# A heavy and light chain on a charged helical surface: reading one design run

The target was a DUF86 domain-containing protein from Coriobacteriia, and the binder was an antibody Fv, a heavy and a light variable domain. Structures and outcomes alike were computed from models and interface scores; nothing here was measured in a laboratory.

Target: MKTDIYRLERVSAIGHQLLSVVAQEGINQEAIMEDFKLQWMVATPLFDIGEQVNCLSDELIASYADQPWSSIAGLRHRLVHNYEGTNWRMIGAVIEQELPLFIARVDEILQELRSA

Starting binder, heavy then light chain: VH: QVQLQQSGAELMKPGASVKISCKATGYDFESDFMEWVKQRPGHGLEWIGEIYVLFGRTNYNEKFKGKATFTADTSSNTAYMQLSSLTSEDSAVYYCARLVQTPTVSGIYWGQGTSVTVSS VL: DIKMTQSPSSMYASLGERVTITCKASQDISNYLSWFQQKPGKSPKTLIYRASNLKDGVPSRFSGSGSGQDYSLTISSLEYEDMGIYYCLQTRRGPETFGSGTKLEIK

Co-folded model of the target and the binder:
Amino acid sequence: MKTDIYRLERVSAIGHQLLSVVAQEGINQEAIMEDFKLQWMVATPLFDIGEQVNCLSDELIASYADQPWSSIAGLRHRLVHNYEGTNWRMIGAVIEQELPLFIARVDEILQELRSA
Amino acid sequence: QVQLQQSGAELMKPGASVKISCKATGYDFESDFMEWVKQRPGHGLEWIGEIYVLFGRTNYNEKFKGKATFTADTSSNTAYMQLSSLTSEDSAVYYCARLVQTPTVSGIYWGQGTSVTVSS
Amino acid sequence: DIKMTQSPSSMYASLGERVTITCKASQDISNYLSWFQQKPGKSPKTLIYRASNLKDGVPSRFSGSGSGQDYSLTISSLEYEDMGIYYCLQTRRGPETFGSGTKLEIK
């Protein structure tokens, strides 16, 4: 069994890589809504983040209840049905507005857990 | 089939608050935004704002900040709009709606509307 | 805020006529424009999304065109059931904004 720290490290690594590509390529919500190649590109890292968050312990979730853990884990269900079923307007908003805040907070949590 | 079913007409006194419901069926309620629109005779249609249901995040038209508050209950697939400190200017028909179509998602729909009348 | 200038504000037309309604945005909205029809006492009904895409179940006599800042709704051959008020809506940038409406009356 992997520890919560390992899973959060994966979330941080995947999240920073995705956000870096989005920034470098100038990818915005509108581009994601209109380009199936960008949709494919963002789907896998978001699904993986959702999977890692889903496997976090109840203790960690309770200790940091201010974060939208269940909403992040729920992305798996909103990405699983392929390109046709996914609301890419919502996914684009997640990448632009939610993910940067969440990943920054994950990094803070990691620093706290490593110091204990 | 997608349906947006709103709560019934409300007759309210000035200064009161009202909460309008919008029950969504026929799609994944958490996968989308819910939009709210005001219509008064002679004033056309005004966008009040929207809620990201999955994250509960709201975006308000500046004109309606402090007037409208959006919430959602994912257990009942119901969105709510509360209007506070009612005045006669708030007398209108209010709609919940999904107003944005993407190339990959079909689903522009309107609720049937809720009439709110504010009178002394 | 993006302003939507809709014209005409009202019009009369005969059965079978070609009708055109226009919306001009104050800035580029990149085809994020929808057209709605509203009949008295009813909720609005979506006709066109993304400037030119006909919503399922809407008669093919309706069409949308335009790009950038300039958009049009066309009814190729007017029918009695087409009477009502028509609105455009931009969803490119918040706040989303509607045109002022066009009341279509049949002679």
């Amino acid at each position: 069994m992997k520890t919560d720290i390992y899973r959060l490290e994966r979330v941080s690594a995947i999240g920073h890589q995705l956000l870096s590509v989005v920034a470098q390529e100038g990818i915005n919500q509108e581009a994601i809504m209109e380009d199936f190649k960008l949709q494919w590109m963002v789907a896998t890292p978001l699904f993986d983040i959702g999977e890692q968050v889903n496997c976090l312990s109840d203790e960690l979730i309770a200790s940091y209840a201010d974060q939208p853990w269940s909403s992040i884990a729920g992305l798996r269900h909103r990405l699983v049905h392929n390109y046709e079923g996914t609301n890419w307007r919502m996914i684009g908003a997640v990448i632009e507005q939610e993910l940067p805040l969440f990943i920054a907070r994950v990094d803070e949590i990691l620093q706290e857990l490593r110091s204990a | 089939q997608v349906q947006l079913q709103q709560s019934g007409a409300e007759l309210m006194k000035p200064g009161a608050s009202v909460k309008i419901s919008c029950k969504a069926t026929g799609y994944d309620f958490e996968s989308d935004f819910m939009e709210w629109v005001k219509q008064r005779p002679g004033h056309g249609l005004e966008w009040i704002g929207e809620i990201y249901v999955l994250f509960g995040r709201t975006n308000y038209n500046e004109k309606f900040k402090g007037k409208a508050t959006f919430t959602a209950d994912t257990s009942s697939n119901t969105a709510y709009m509360q209007l506070s400190s009612l005045t006669s200017e708030d007398s209108a028909v209010y709609y919940c709606a999904r107003l944005v179509q993407t190339p990959t998602v079909s689903g522009i729909y309107w609720g049937q509307g809720t009439s709110v009348t504010v009178s002394s | 805020d993006i302003k939507m200038t809709q014209s005409p504000s009202s019009m009369y037309a005969s059965l079978g006529e070609r009708v055109t309604i226009t919306c001009k945005a104050s800035q580029d909205i990149s085809n994020y424009l929808s057209w709605f029809q509203q009949k008295p006492g009813k909720s609005p009904k979506t006709l066109i999304y993304r400037a030119s895409n006909l919503k399922d179940g809407v008669p093919s006599r309706f069409s949308g065109s335009g790009s950038g800042q300039d958009y049009s709704l066309t009814i190729s051959s007017l029918e009695y059931e087409d009477m009502g008020i028509y609105y455009c809506l931009q969803t490119r940038r918040g706040p989303e904004t509607f045109g002022s409406g066009t009341k279509l009356e049949i002679k």

Residues are numbered sequentially along each chain.

## The site and the starting interface

The site was made mostly of helices, with a loop running through Glu84, Gly85, Thr86 and Asn87. It mixed strong charge with greasy patches. Target Arg78 and Arg89 offered positive charge, Glu30, Glu34 and Glu98 offered negative charge, and Ile72, Leu75, Met90 and Val94 gave nonpolar surface.

The starting binder answered in kind. Heavy Asp28 and Glu30 formed salt bridges with target Arg78, and heavy Glu35 and Glu50 did so with Arg89. Heavy Arg57 paired with target Glu98. Light Arg50 and Arg92 paired with target Glu34 and Glu30. Between these charges, heavy Phe33, Leu54 and Phe55 supplied nonpolar contact. This was the first reference, and each variant was compared with the best design so far.

## Heavy CDR-H1 and CDR-H2, with neighbors

The first variant combined two heavy-chain mutations, Glu30 to Asp and Phe55 to Ser. With both in place, the binder was predicted to underperform the reference by a wide margin. Glu30 had bridged to target Arg78, while Phe55 had lain against Pro68, Ser71, Ile72, Val94 and Glu98. The model found no reliable placement for the variant, so its new contacts could not be read. Small, polar Ser probably could not replace the nonpolar area of Phe, but the two mutations were never separated. The reference stood.

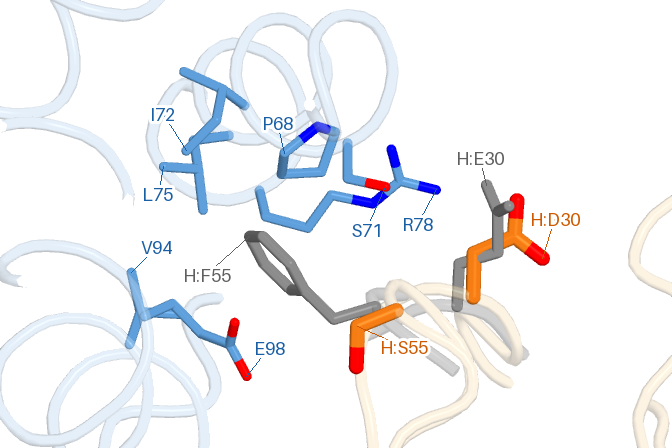
Heavy Glu30 to Asp and Phe55 to Ser, laid onto the earlier design's pose near target Arg78, Ser71, Ile72 and Val94, with old side chains gray, new ones orange and target residues blue. Only one of the repeated predictions is pictured each time, with dashes for its possible hydrogen bonds; the text follows the consensus of the predictions, so the two can differ.

Next came heavy Phe33 to His with heavy Leu54 to Phe. If these went ahead, the reference was predicted to be much the better binder of the target. Phe33 had packed on target Arg89 and Met90. Leu54 had packed on Ser71 and Met90, and its backbone had hydrogen-bonded to Ser71. Again no dependable pose emerged. The more polar His may have suited Met90 poorly, and the bulkier Phe may have crowded its pocket, but the pair cannot be untangled. The reference was unchanged.

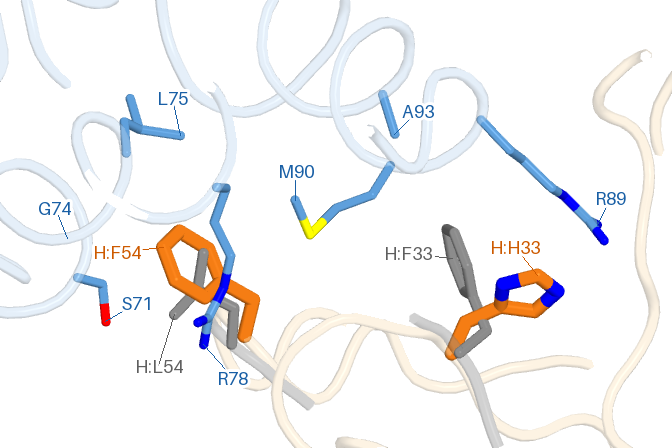
Heavy Phe33 to His and Leu54 to Phe, with target Ser71, Arg89 and Met90 among the residues drawn.

The third variant carried three heavy-chain mutations: Asp28 to Ser, Phe33 to Tyr and Pro103 to Leu. When they were introduced into the reference, binding to the target was predicted to be greatly weakened. Asp28 had held a salt bridge with target Arg78, Phe33 had packed on Arg89 and Met90, and Pro103 had only grazed Met33. The variant's pose was too uncertain to interpret. Ser carries no charge, so losing the bridge to Arg78 was a plausible cost, though not an isolated one. The reference stayed as it was.

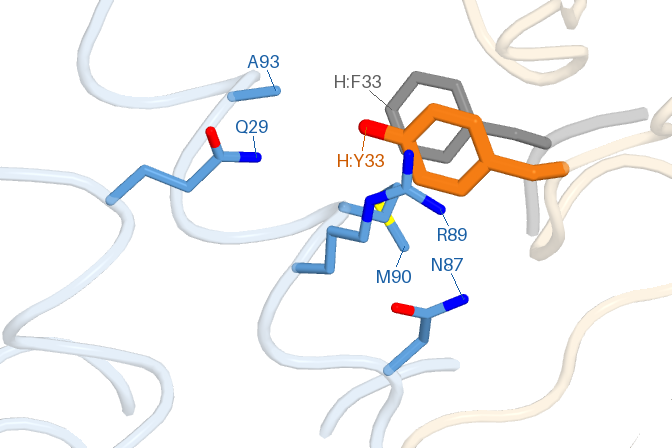
Heavy Phe33 to Tyr, with target Gln29, Asn87, Arg89, Met90 and Ala93.

The fourth variant reached into both chains, with heavy Leu54 to Ser, light Tyr32 to Gly and light Glu96 to Arg. With these in place, the binder was predicted to underperform the reference badly. Leu54 had its contacts at target Ser71 and Met90. Light Tyr32 had packed on target Glu30 and Met33 and hydrogen-bonded to Glu34. Light Glu96 had sat at the edge of target Arg89. No trustworthy placement was found. Two side chains with real contacts had been cut down, and an arginine now faced an arginine, so any of the three may have contributed. None was carried forward.

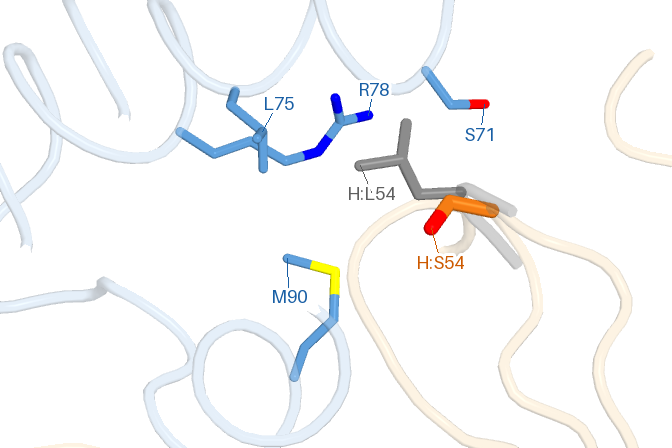
Heavy Leu54 to Ser, with target Ser71, Leu75, Arg78 and Met90.

Then came three more heavy-chain mutations: Ser31 to Phe, Leu54 to His and Thr102 to Val. If they went ahead, the reference was predicted to remain the better binder of the target by a large margin. The backbone of Ser31 had hydrogen-bonded to target Asn87, Leu54 had kept its place by Ser71 and Met90, and Thr102 had made only slight contact with Met33 and Arg89. The variant had no well-defined pose. A polar ring in place of Leu54 may have fitted the nonpolar surroundings badly, but the combination hides which mutation mattered. The reference was retained.

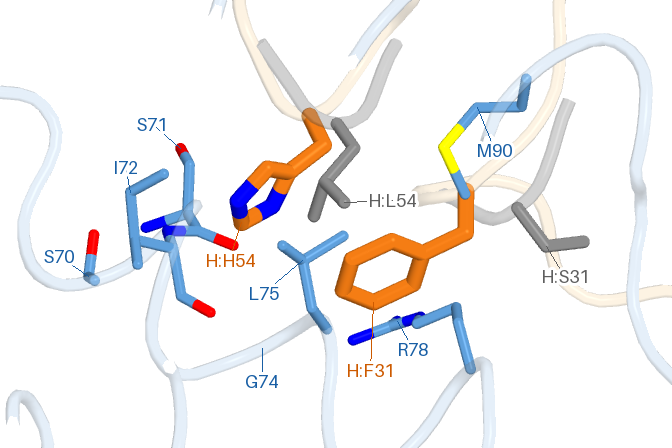
Heavy Ser31 to Phe and Leu54 to His, laid onto the earlier design's pose near target Ser71, Gly74, Arg78 and Met90.

## Heavy position 30 and target Arg78

The sixth variant held a single mutation, heavy Glu30 to Leu, which makes it unusually easy to read. When it was introduced into the reference, binding to the target was predicted to be improved. Glu30 had both packed on target Arg78 and formed a salt bridge with it. Leu30 gave up the bridge and kept the packing. A likely reason is that Leu could lie against the nonpolar part of the arginine side chain without the cost of burying a charge. Leu30 entered the reference.

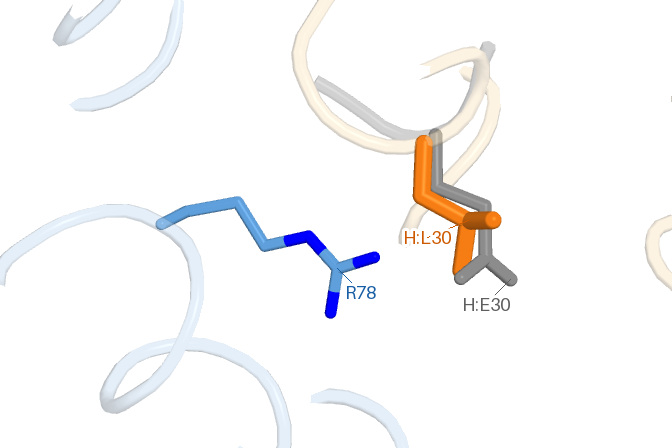
Heavy Glu30 to Leu beside target Arg78.

## Target Arg89, between the two chains

The next variant joined heavy Phe33 to Tyr with light Glu96 to Phe. With both in place, the binder was predicted to outperform the reference. Tyr33 kept the packing of Phe33 on target Arg89 and Met90. Light Glu96 had scarcely met Arg89, whereas Phe96 packed on it. Light Arg93 also gained a salt bridge with target Glu30, while heavy Tyr52 lost its packing on Val94. The flat aromatic ring of Phe96 probably suited the arginine, though the gain belongs to the pair. Both mutations were carried forward. Tyr33 had also appeared in the third variant, so that variant's poor showing need not be blamed on Tyr33.

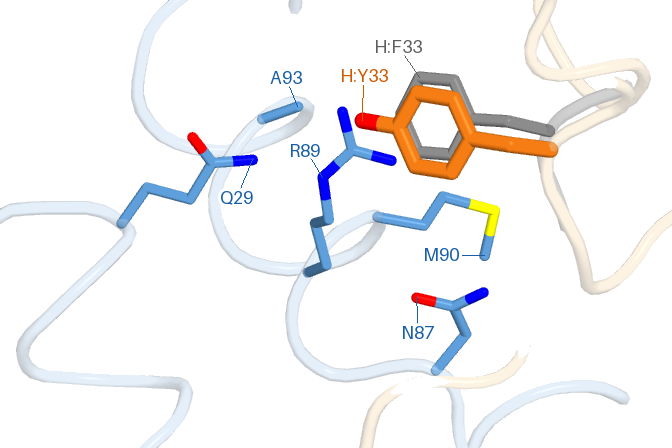
Heavy Phe33 to Tyr, with target Arg89 and Met90 among the residues drawn.

The eighth variant changed heavy Ser31 to His, heavy Asp32 to Ser, light Arg92 to Tyr and light Phe96 to Asn. If these went ahead, the reference was predicted to be far the better binder of the target. Ser31 and Asp32 had each hydrogen-bonded to target Asn87. Light Arg92 had bridged to target Glu30 and Glu34, and light Phe96 had packed on Arg89. The variant's placement was unreliable. Tyr carries no positive charge to offer those glutamates, which was probably part of the cost. The reference kept all four original residues.

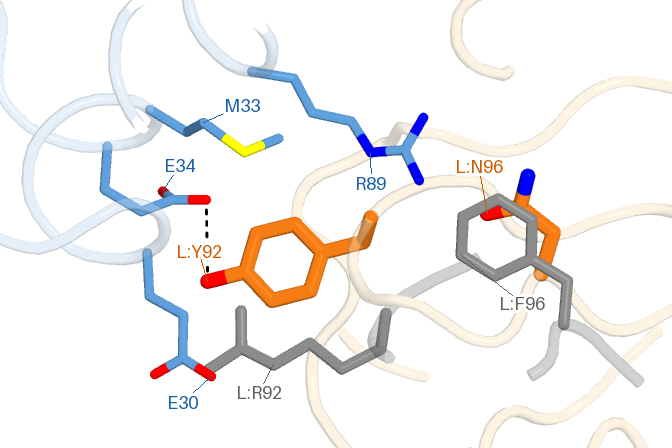
Light Arg92 to Tyr and Phe96 to Asn, with target Glu30, Met33, Glu34 and Arg89.

After that came heavy Leu30 to Lys, heavy Leu99 to Val and light Phe96 to Leu. When they were introduced into the reference, binding to the target was predicted to be weakened, this time by a plainer margin. Lys30 still packed on target Arg78 but put like charge beside it. Leu96 merely brushed Arg89, where Phe96 had packed. Heavy Leu99 had made marginal contact and Val99 made none. Heavy Ser31 and Leu54 gained packing on Arg78, which was not enough to compensate. Repulsion at Arg78 probably contributed, alongside the thinner contact at Arg89. The reference held.

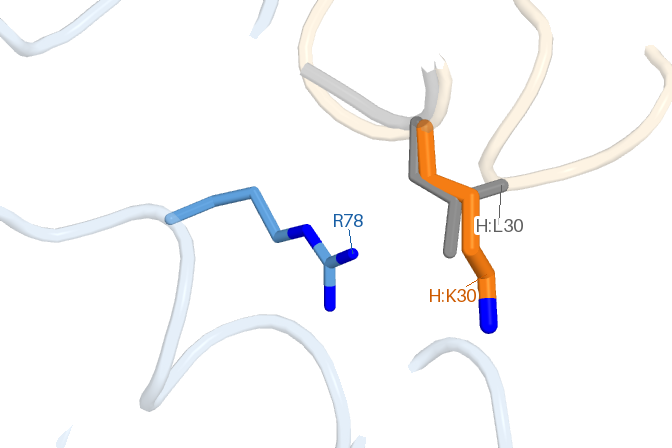
Heavy Leu30 to Lys beside target Arg78.

## Heavy CDR-H2 across the helix

The tenth variant combined heavy Tyr52 to Asn, Thr104 to Lys and Ser106 to Asp. With these in place, the binder was predicted to outperform the reference. Tyr52 had packed on target Met90, Ala93 and Glu98 and hydrogen-bonded to Glu98; Asn52 kept only the packing on Met90. Lys104, like Thr104, lay at the fringe of target Glu84, and position 106 touched nothing before or after. Heavy Arg57 gained packing on Glu98. Positive Lys near negative Glu84 may have helped, but the contacts do not fully explain the gain. All three mutations joined the reference.

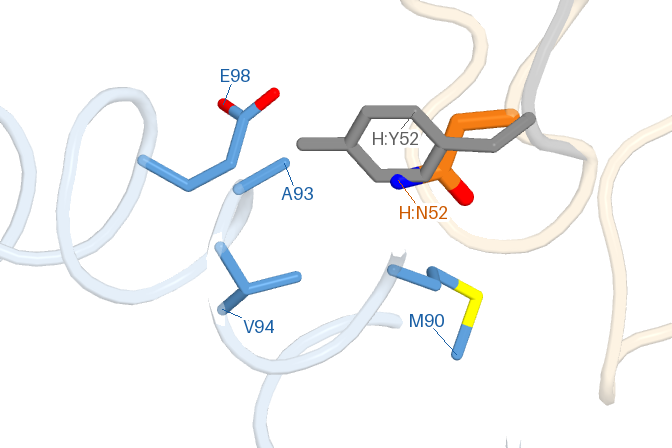
Heavy Tyr52 to Asn, with target Met90, Ala93, Val94 and Glu98.

Four heavy-chain mutations followed: Leu30 to Ile, Tyr33 to Ile, Leu54 to Ile and Phe55 to Tyr. If they went ahead, the reference was predicted to be much the better binder of the target. Those four residues had covered Arg78, Arg89, Met90, Ser71, Ile72 and Val94 between them. The model gave no firm pose for the replacements. Ile33 lacked an aromatic ring to set against Arg89, and that may have been one cost among several. None of the four was kept.

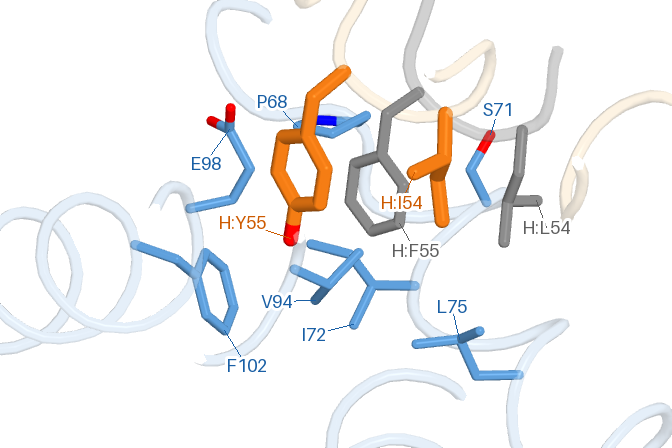
Heavy Leu54 to Ile and Phe55 to Tyr, with target Pro68, Ser71, Ile72 and Val94 among the residues drawn.

The next variant changed heavy Asp32 to Arg, Asn52 to Leu, Phe55 to Asn and Val105 to Ser. When they were introduced into the reference, binding to the target was predicted to be severely weakened. Asp32 had hydrogen-bonded to target Asn87, Asn52 had packed on Met90, and Phe55 had spanned the patch from Pro68 to Glu98. Val105 had no steady contact to lose. No pose could be trusted. Polar Asn in place of Phe55 probably sacrificed nonpolar contact, as Ser may have done earlier. The reference did not change.

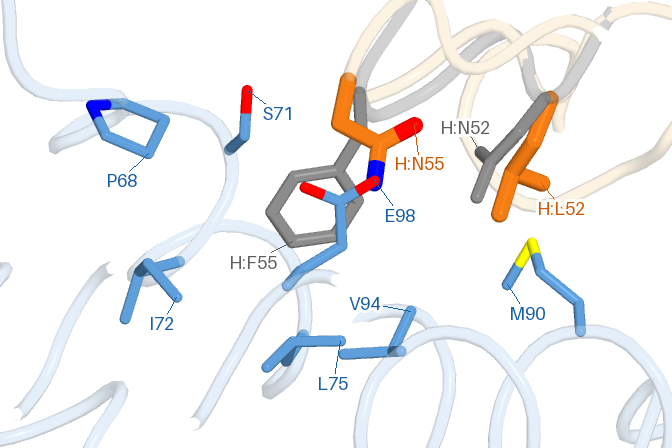
Heavy Asn52 to Leu and Phe55 to Asn, laid onto the earlier design's pose near target Ser71, Ile72, Met90 and Val94.

## Heavy CDR-H2 and CDR-H3, at and beyond the contact surface

Here the heavy-chain mutations were Val53 to Pro, Thr58 to Ala, Gln101 to Glu and Ile108 to Phe. With them in place, the binder was predicted to outperform the reference. None of these positions had a steady contact with the target, before or after. The only recorded shift was a loss, as light Tyr32 stopped packing on target Glu34. The contacts therefore do not explain the gain; an indirect effect on the loops is possible but was not shown. All four mutations were carried forward together.

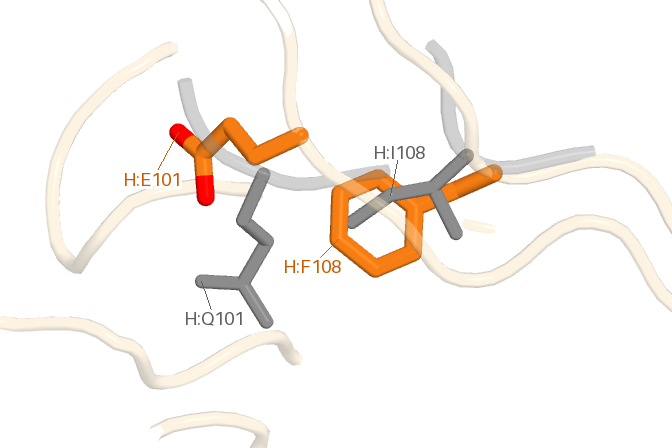
Heavy Gln101 to Glu and Ile108 to Phe, with no target residue close enough to be drawn.

The next variant paired heavy Leu54 to Tyr with light Tyr32 to Ile. If these went ahead, the reference was predicted to be far the better binder of the target. Tyr54 kept the backbone hydrogen bond to target Ser71, and its side chain added another to the backbone of Ser71. It also packed on Arg78, but contact with Gly74 went. Light Ile32 lost the packing on Met33. Elsewhere, heavy Leu30 came off Arg78, Asn52 came off Met90 and Phe55 came off Leu75. The larger Tyr54 may have disturbed its neighbors, and one added hydrogen bond did not make up for it. The reference remained.

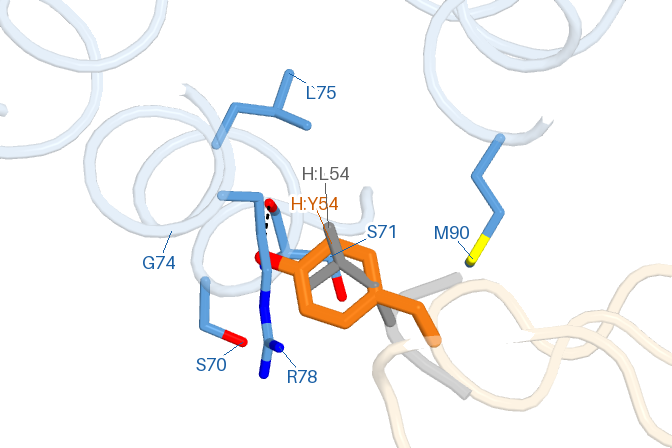
Heavy Leu54 to Tyr, with target Ser71, Gly74, Arg78 and Met90 among the residues drawn.

The fifteenth variant held heavy Leu30 to Ala, Asn52 to Ala and Pro103 to Arg, with light Gly94 to Thr. When they were introduced into the reference, binding to the target was predicted to be weakened, though less drastically. Arg103 kept the packing on target Glu84 and added hydrogen bonds to Gln39 and to the Glu84 backbone. Ala52 still packed on Met90, and light Thr94 just reached Arg89. Heavy Ser31, Asp32 and Leu54 gained contacts too. Against all this, Ala30 barely met Arg78. Its small side chain probably gave up useful packing, though the overall loss is not fully explained. The reference was kept.

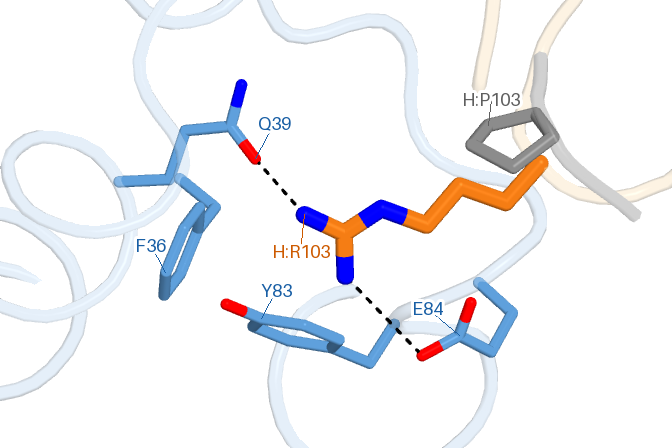
Heavy Pro103 to Arg, with target Phe36, Gln39, Tyr83 and Glu84.

The best design was therefore the reference set by the thirteenth variant, predicted to be a far better binder than the starting one.

Final binder, heavy then light chain: VH: QVQLQQSGAELMKPGASVKISCKATGYDFLSDYMEWVKQRPGHGLEWIGEINPLFGRANYNEKFKGKATFTADTSSNTAYMQLSSLTSEDSAVYYCARLVETPKVDGFYWGQGTSVTVSS VL: DIKMTQSPSSMYASLGERVTITCKASQDISNYLSWFQQKPGKSPKTLIYRASNLKDGVPSRFSGSGSGQDYSLTISSLEYEDMGIYYCLQTRRGPFTFGSGTKLEIK

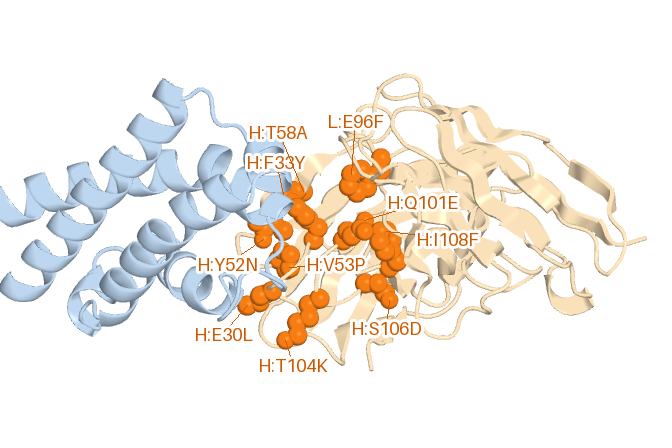
The whole final complex, target pale blue and binder pale orange, with the side chains that differ from the start shown as orange spheres.

## What this target wants from a binder

The predictions favored a nonpolar center framed by matched charges. At the center, heavy Phe55 covered Pro68, Ser71, Ile72, Leu75, Val94 and Glu98 of the target, and variants with Ser, Tyr or Asn there all fared far worse. Heavy Leu54 sat by Ser71 and Gly74, and none of Phe, Ser, His, Ile or Tyr appeared in a favored variant. Those mutations always had company, so the case for keeping both residues is strong but not proven.

Around Arg89, the predictions favored an aromatic residue at heavy 33 and Phe at light 96. Variants with His or Ile at heavy 33, or with Arg, Asn or Leu at light 96, did worse, again in combinations. At Arg78, heavy Leu30 is the clearest lesson, because it was tested alone: packing there was worth more than a second salt bridge. Lys, Ala and Ile at that position came only in weaker variants.

For charge, the final model kept heavy Asp28 on Arg78, heavy Glu35 and Glu50 on Arg89, heavy Arg57 on Glu98, and light Arg92 and Arg93 on the target's glutamates. Glu35, Glu50, Arg57 and Arg93 were never varied, so their importance is inferred from contacts alone. Light Tyr32, packed on Met33, also looked worth keeping, since Gly and Ile appeared only in much weaker variants.

What to avoid, then, is positive charge facing Arg78 or Arg89, and small or polar replacements in the nonpolar center. Extra hydrogen bonds should not be trusted to repay lost packing. Finally, positions that never touch the target can still matter to the prediction, even when the contacts cannot say why.